The target is methyltransferase-like protein 27 from Diadema antillarum.

Target sequence: MAANFNVQLRKLGFTNIVGVDISDKSLEMAKLTGLYDSLHNCDVMKDKLPFDDDSFDALLCVGGFMPSHVNQAVFPEFRRVVKPGGIILIAMREKYIHTAPEYRRGQLDSAIVRFVEDDYFDYLYRLRYPGFIQDFAGIIFALRVK

Starting minibinder sequence: STLSLEGLLIIYILKQFNPNLNIVIVVMEEEEQKKLEKDQEEIEKSPEGRKKMKKIKEAIEKGDPEALFKILESN

The predicted pose of the binder on its target:
Amino acid sequence: MAANFNVQLRKLGFTNIVGVDISDKSLEMAKLTGLYDSLHNCDVMKDKLPFDDDSFDALLCVGGFMPSHVNQAVFPEFRRVVKPGGIILIAMREKYIHTAPEYRRGQLDSAIVRFVEDDYFDYLYRLRYPGFIQDFAGIIFALRVK
Amino acid sequence: STLSLEGLLIIYILKQFNPNLNIVIVVMEEEEQKKLEKDQEEIEKSPEGRKKMKKIKEAIEKGDPEALFKILESN
Repeated sequence: MAANFNVQLRKLGFTNIVGVDISDKSLEMAKLTGLYDSLHNCDVMKDKLPFDDDSFDALLCVGGFMPSHVNQAVFPEFRRVVKPGGIILIAMREKYIHTAPEYRRGQLDSAIVRFVEDDYFDYLYRLRYPGFIQDFAGIIFALRVK
Repeated sequence: STLSLEGLLIIYILKQFNPNLNIVIVVMEEEEQKKLEKDQEEIEKSPEGRKKMKKIKEAIEKGDPEALFKILESN
């Protein structure tokens, strides 16, 4: 996330901005901004997040949903660390919804719907937005934890 | 500096639900961030892109989700 984005989060009232990344290089760059309150190296697909149940008011997963990276198997863990009433946002390239083995043929959408039907999430938004370079249109899923 | 389109939309959504205090950001890929920055550069080079961004910002400021979604769908 760009430094200006974290400044905007502070303006919204967030006082504890925590970063999680599998890449030590990314964490080093994030540390240099001075805009994170803590940073954690974690592979969210293999390990539990190093946080207690109901720790966060919001979770942003930005750019992690792509082939061979983060997928819907993380939903139980994302739900675990986010408080009831808290918000989960997932931002990804729209093209992966239709092309990646993990998501295509409605797999990602069906997983979200299953969590909604099981009363684990409320479905807030499924927001698509354009890209200006080829195949760069994005999609944001906005979910509330129940 | 200005937010990318993605960043702007994320902030807009967070404002709608007013979560506070604790947030965790999961970021998995530096190359994706570079691509986002490049896409934002292309938006800002284009008169059509700048006009669309202005409309998006105006819809966000008004708090009009129907106008925002219509602009996003129009390409």

Every structure and binding outcome here is a computed prediction, and none has been measured.

The first round replaces F with I at binder position 69, and computed binding holds steady. The phenylalanine rests against target Y125 and L127, whereas isoleucine finds no lasting partner, so this contact appears dispensable. The starting design remains the running best.

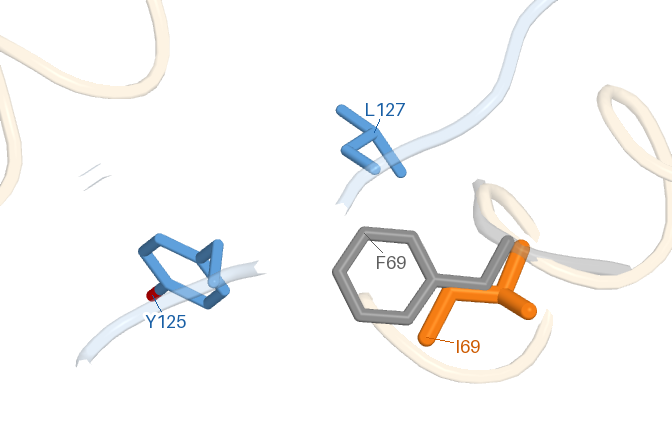
F to I at position 69, with the old side chain gray, the new one orange, and target Y125 and L127 blue. The close-ups each come from a single predicted structure, whose polar contacts are dashed; a bond that most other predictions lack is treated as absent in the text.

The second round tries P to K at position 19, which leaves computed binding about level. The loop proline lies against target F14 and D57. Lysine only grazes D57, forming no salt bridge despite their opposite charges, and is not kept.

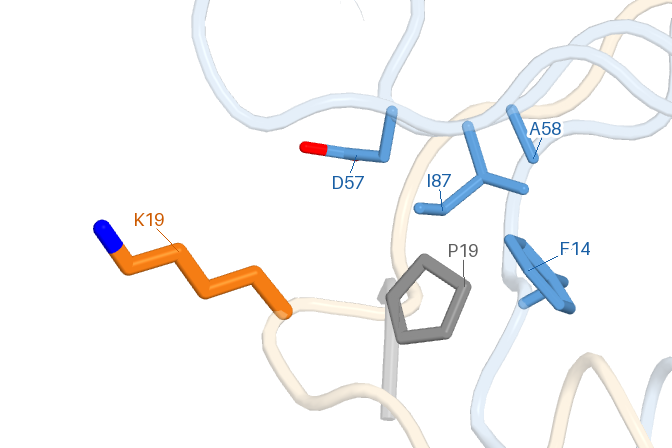
P to K at position 19, near target F14 and D57.

The third round combines I to L at position 13, L to E at 14, N to M at 20 and K to V at 35. Computed binding goes down sharply. The variant cannot be placed reliably, so its contacts are unknown. Putting a charge where binder L14 meets target L12, L60 and L89 is a plausible cause, but that replacement is not isolated.

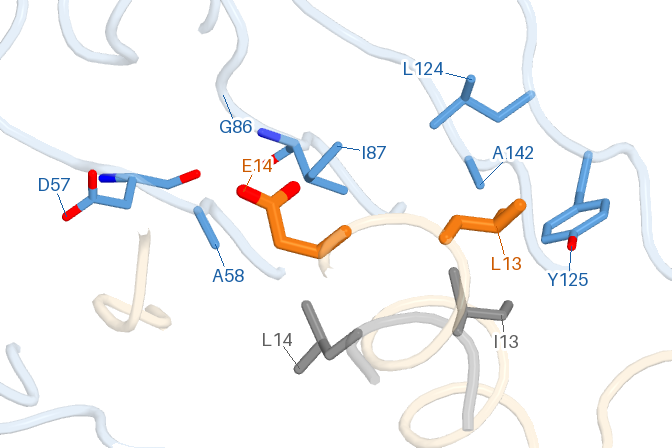
L to E at position 14 and I to L at 13, overlaid on the earlier pose near target I87 and Y125.

The fourth round brings I to V at position 23, V to A at 24, V to L at 27 and D to E at 39. Computed binding goes up. The smaller strand residues, 23 and 24, give up some side-chain contacts but keep their backbone hydrogen bonds to target N16, V18, A58 and L60. Leucine 27 adds contacts with target D21, L27 and Y36, while glutamate 39 stays against the target's F132 loop. No single replacement can be credited, and all four pass into the new running best.

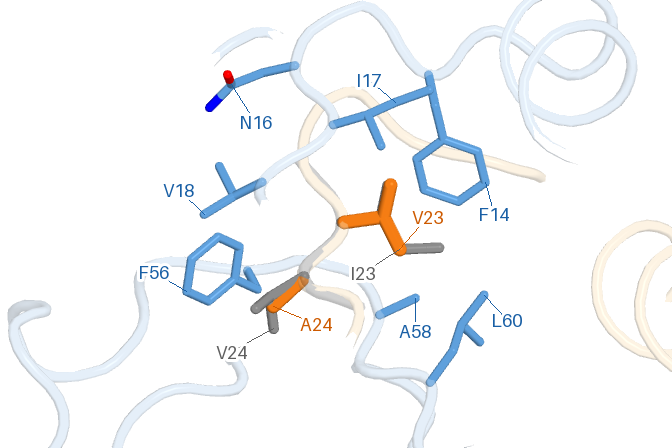
I to V at position 23 and V to A at 24, among target F14, V18, F56 and L60.

With L to F at position 3, computed binding goes down steeply. Both side chains touch target N4, F5 and Q8, but the variant loses the hydrogen bond from the binder's S1 backbone to target N4, along with contacts at target P130 and V62. The bulkier ring may displace the start of the binder's first helix.

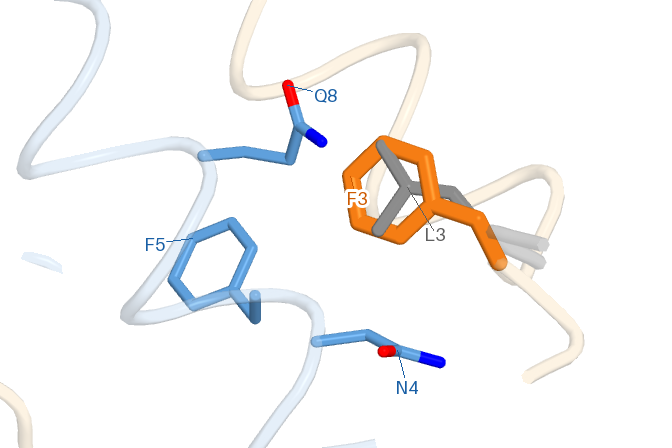
L to F at position 3, beside target N4, F5 and Q8.

The next round tries L to A at position 3, and computed binding goes down. Alanine just brushes target N4 and no longer reaches F5 or Q8. Together, the two replacements suggest that leucine is large enough to cover this patch without crowding it, and it stays.

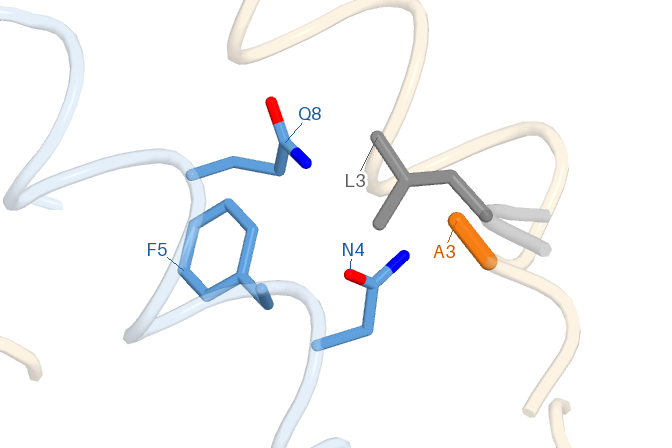
L to A at position 3, beside target N4, F5 and Q8.

L to F at position 3 returns alongside L to I at 9, N to K at 22 and I to S at 25. Computed binding goes far down. Lysine loses the asparagine's hydrogen bond to target N16, and serine trades packing against target I17, Y36 and L60 for a hydrogen bond to N6. These losses may matter, though the phenylalanine is already costly alone.

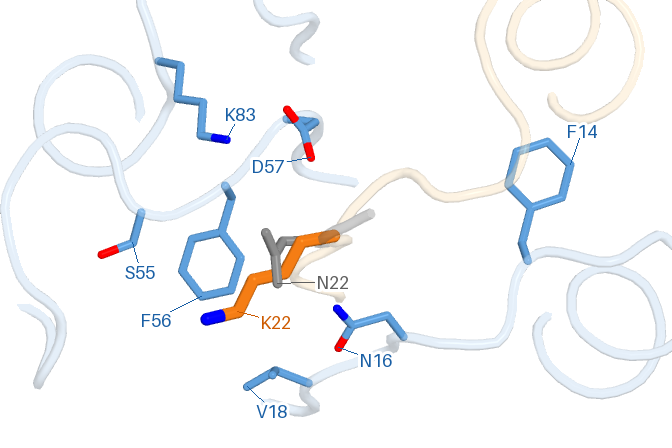
N to K at position 22, near target N16, F56 and D57.

Replacing E with A at position 29 sends computed binding down. The loop glutamate lies against target M66 and H69, while alanine only skims G63. A methyl group seems too small to cover this surface.

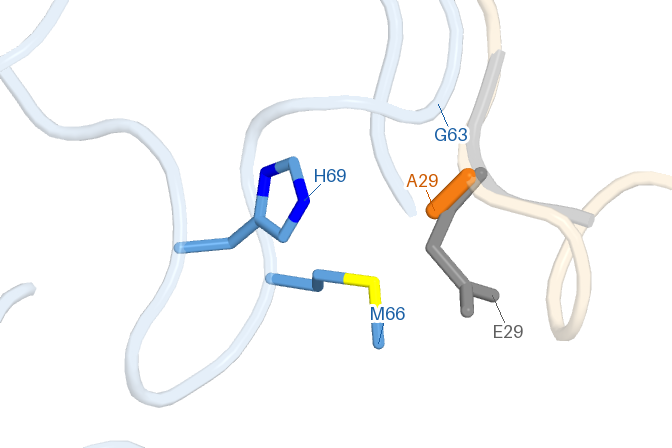
E to A at position 29, with target G63, M66 and H69.

After K to W at position 38, computed binding goes down markedly. The lysine hardly meets target I133, whereas tryptophan lies against both I133 and F136. Elsewhere, however, the binder's first helix loses contacts with target P130, V62 and L60. The local gain may come at the expense of the wider fit.

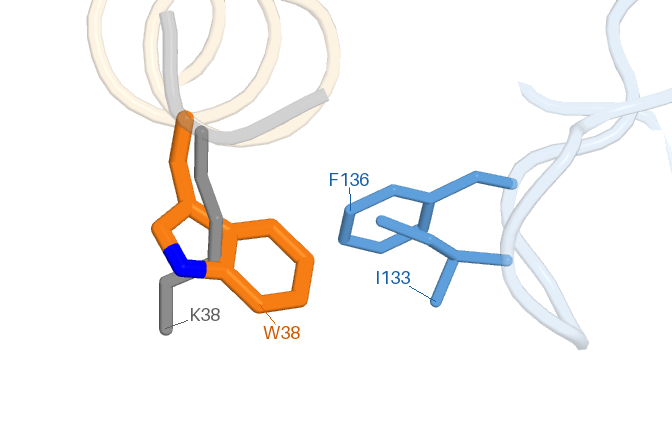
K to W at position 38, beside target I133 and F136.

The tenth round makes E to P at position 29, and computed binding goes up. Proline keeps the contacts with target M66 and H69 and adds G63 and G64. Glycines leave their backbone exposed, which may suit a compact ring, and proline may also steady the binder's loop. Removing the charge is unlikely to be the whole reason, since alanine does that too. This design becomes the running best.

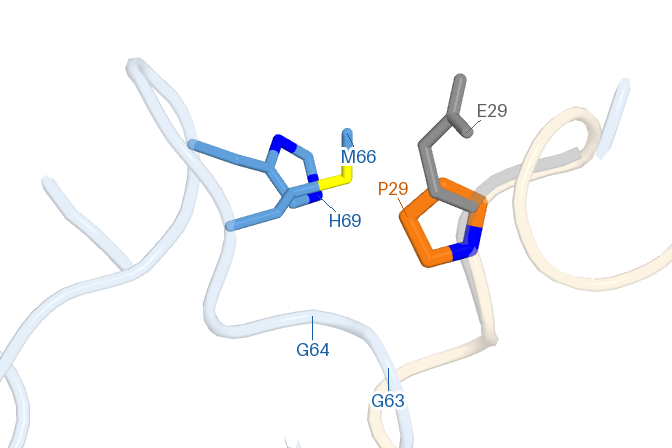
E to P at position 29, with target G63, G64, M66 and H69.

Together, L to M at position 21, E to Y at 39, I to Y at 43 and L to M at 72 take computed binding down sharply. Tyrosine 39 loses the glutamate's packing against target F132 and its hydrogen bond to that residue's backbone. The salt bridge from binder E6 to target R93 also disappears. These polar links may help align the binder, but the replacements cannot be judged separately.

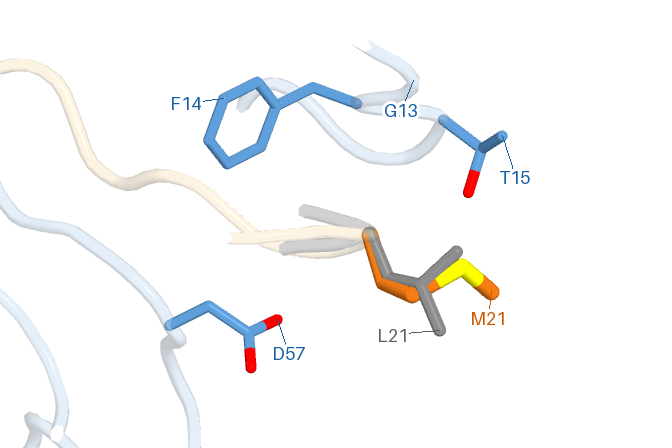
L to M at position 21, near target F14 and T15.

The next round joins F to T at position 17, K to R at 38, E to T at 39 and L to Y at 72. Computed binding goes down a long way. Threonine 17 still touches target I87 but misses L124 and Y125, and threonine 39 lets go of target F132. Tyrosine 72 moves from target L127 to Y129 and P130. Shorter reach at 17 and 39 is one possible explanation.

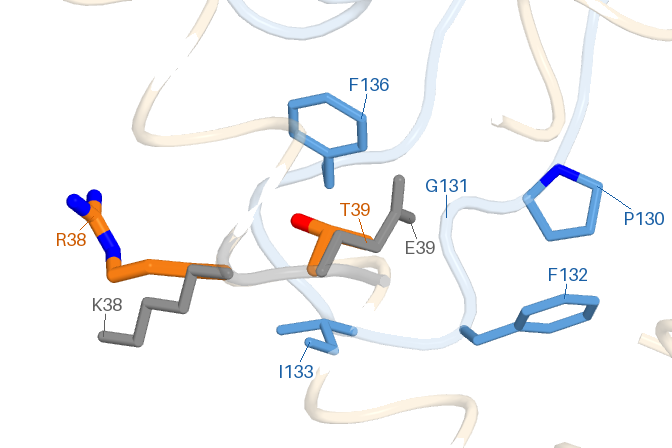
E to T at position 39 and K to R at 38, near target F132, I133 and F136.

With I to T at position 10, computed binding goes down heavily. The isoleucine extends from the first helix into a hydrophobic pocket of target F5, L60, V62, L89 and I140. Threonine retains only F5. It is similarly branched but smaller and polar, so it probably underfills the pocket and leaves its hydroxyl poorly accommodated.

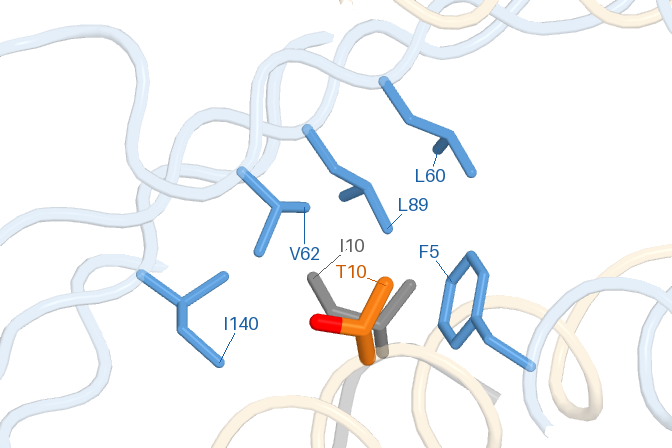
I to T at position 10, among target F5, L60, V62, L89 and I140.

V to I at position 26 makes little difference to computed binding. The strand keeps its backbone pairing with target L60 and its contacts with C61 and F78, while exchanging V44 for V20. Either branched side chain appears to fit, and valine is retained.

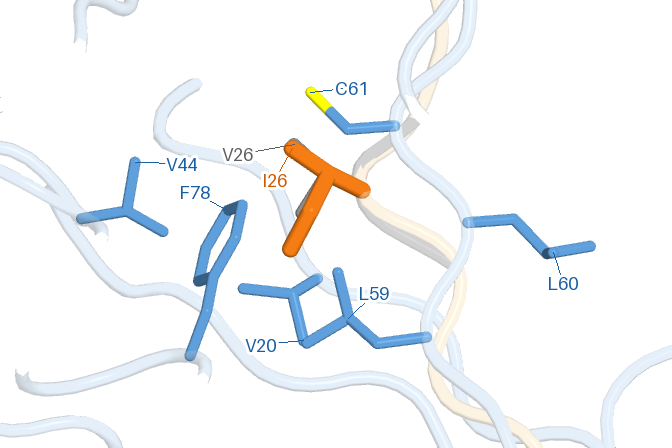
V to I at position 26, among target V20, V44, C61 and F78.

After E to I at position 30, computed binding is essentially unchanged. Glutamate has no consistent partner, and isoleucine reaches target M29, but binder P29 loses touch with target G64. The added contact brings no evident net benefit, so the running best stands.

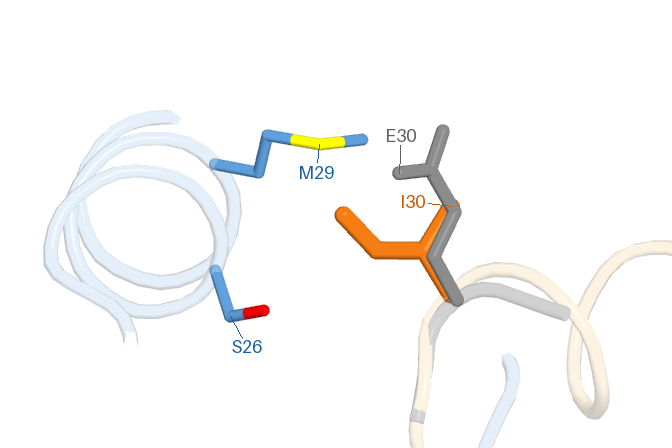
E to I at position 30, near target S26 and M29.

The sixteenth round combines L to K at position 14, I to V at 43, M to D at 53 and L to W at 72. Computed binding goes down steeply. Lysine keeps target L12 but loses L60 and L89, aspartate leaves target F132, and binder L3 comes away from target N4, F5 and Q8. Charges facing hydrophobic surfaces are a likely burden, although neither is tested alone.

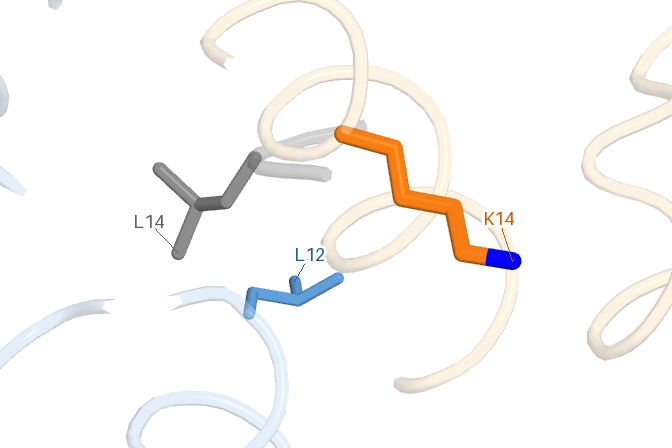
L to K at position 14 beside target L12, with the old binder overlaid on the new pose.

Next come I to A at position 10, L to V at 21, N to W at 22 and V to Y at 23, and computed binding goes far down. Alanine touches only target F5. The pose shifts, with binder residues 22 and 23 taking over the backbone partners of 21 and 22. The strand thus seems to slip by one residue, perhaps to accommodate the large rings, and either this or the underfilled pocket could contribute.

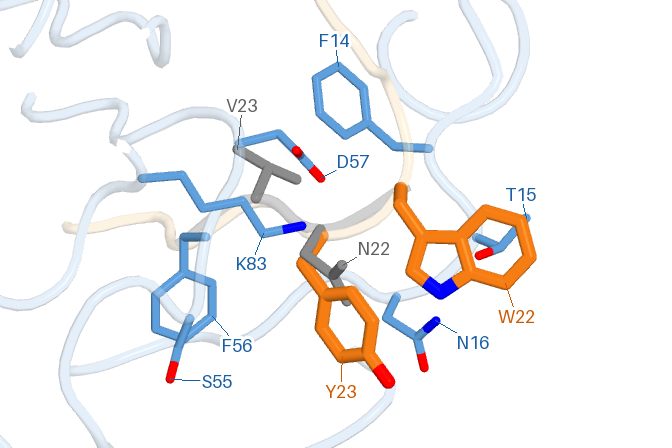
V to Y at position 23 and N to W at 22, near target T15, N16, F56 and D57.

L to W at position 5 drives computed binding down sharply. Tryptophan keeps the leucine's contacts with target Y129 and P130 and adds F132. Meanwhile, binder M53 loses target F132, and binder E6 loses target V62 and A91. The large ring may win its place by pushing its neighbours aside.

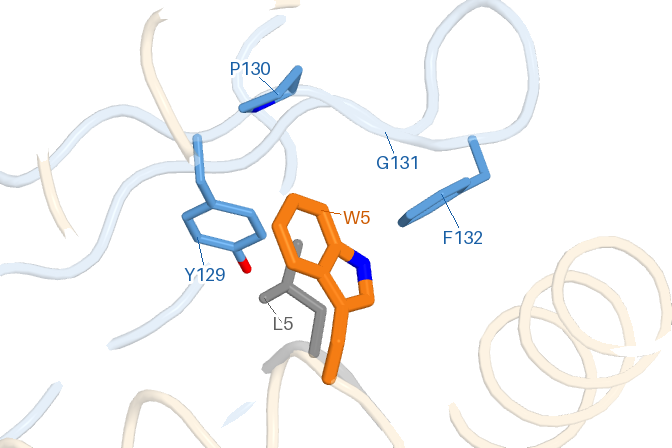
L to W at position 5, beside target Y129, P130 and F132.

With F to W at position 69, computed binding stays about where it is. Tryptophan keeps target L127 and loses Y125. As with isoleucine, the position appears tolerant, and the replacement is not adopted.

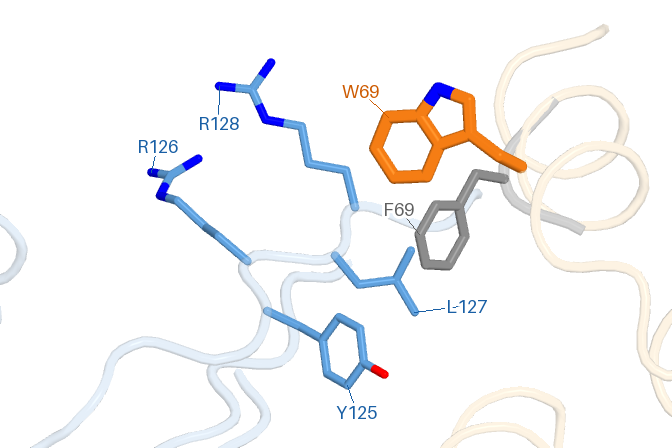
F to W at position 69, beside target Y125 and L127.

The best design overall comes from the tenth round, and its computed binding is far above that of the start. It carries I to V at position 23, V to A at 24, V to L at 27, E to P at 29 and D to E at 39.

Final sequence: STLSLEGLLIIYILKQFNPNLNVAIVLMPEEEQKKLEKEQEEIEKSPEGRKKMKKIKEAIEKGDPEALFKILESN

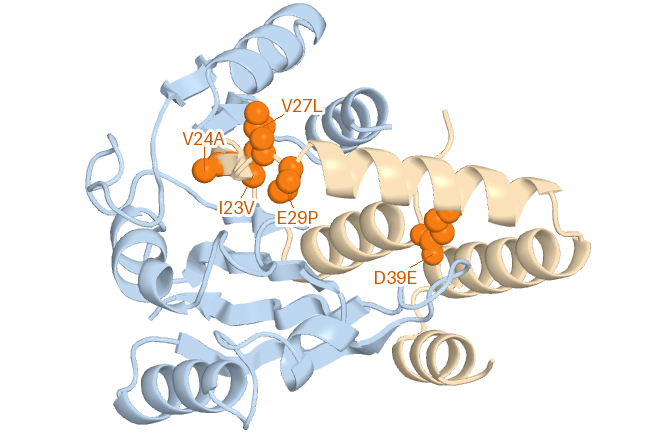
The final complex, with the target pale blue, the binder pale orange and the replaced side chains as orange spheres.

The predictions favor a binder whose first helix presents closely fitting hydrophobic side chains. The clearest preferences are leucine at 3 and 5, and isoleucine at 10 for the pocket around target L60 and L89. Binder L14 and F17 extend this surface, and binder E6 pairs with target R93, though support for these comes from contacts and combined replacements.

They also favor backbone pairing from binder positions 21 to 27, between the target segments T15 to V20 and D57 to L60. The best design has asparagine at 22, small or branched hydrophobic residues at 23 to 26, and leucine at 27. Beyond the strand, proline at 29 suits target G63, G64, M66 and H69, and an acidic residue at 39 hydrogen-bonds to the backbone of target F132.

Binder positions 19, 26, 30 and 69 tolerate the replacements tried. The predictions argue against aromatic bulk at 3, 5 and 38, alanine at 3 and 29, and a smaller, polar residue at 10. Less certainly, they disfavor charge at 14 and large rings at 22 and 23.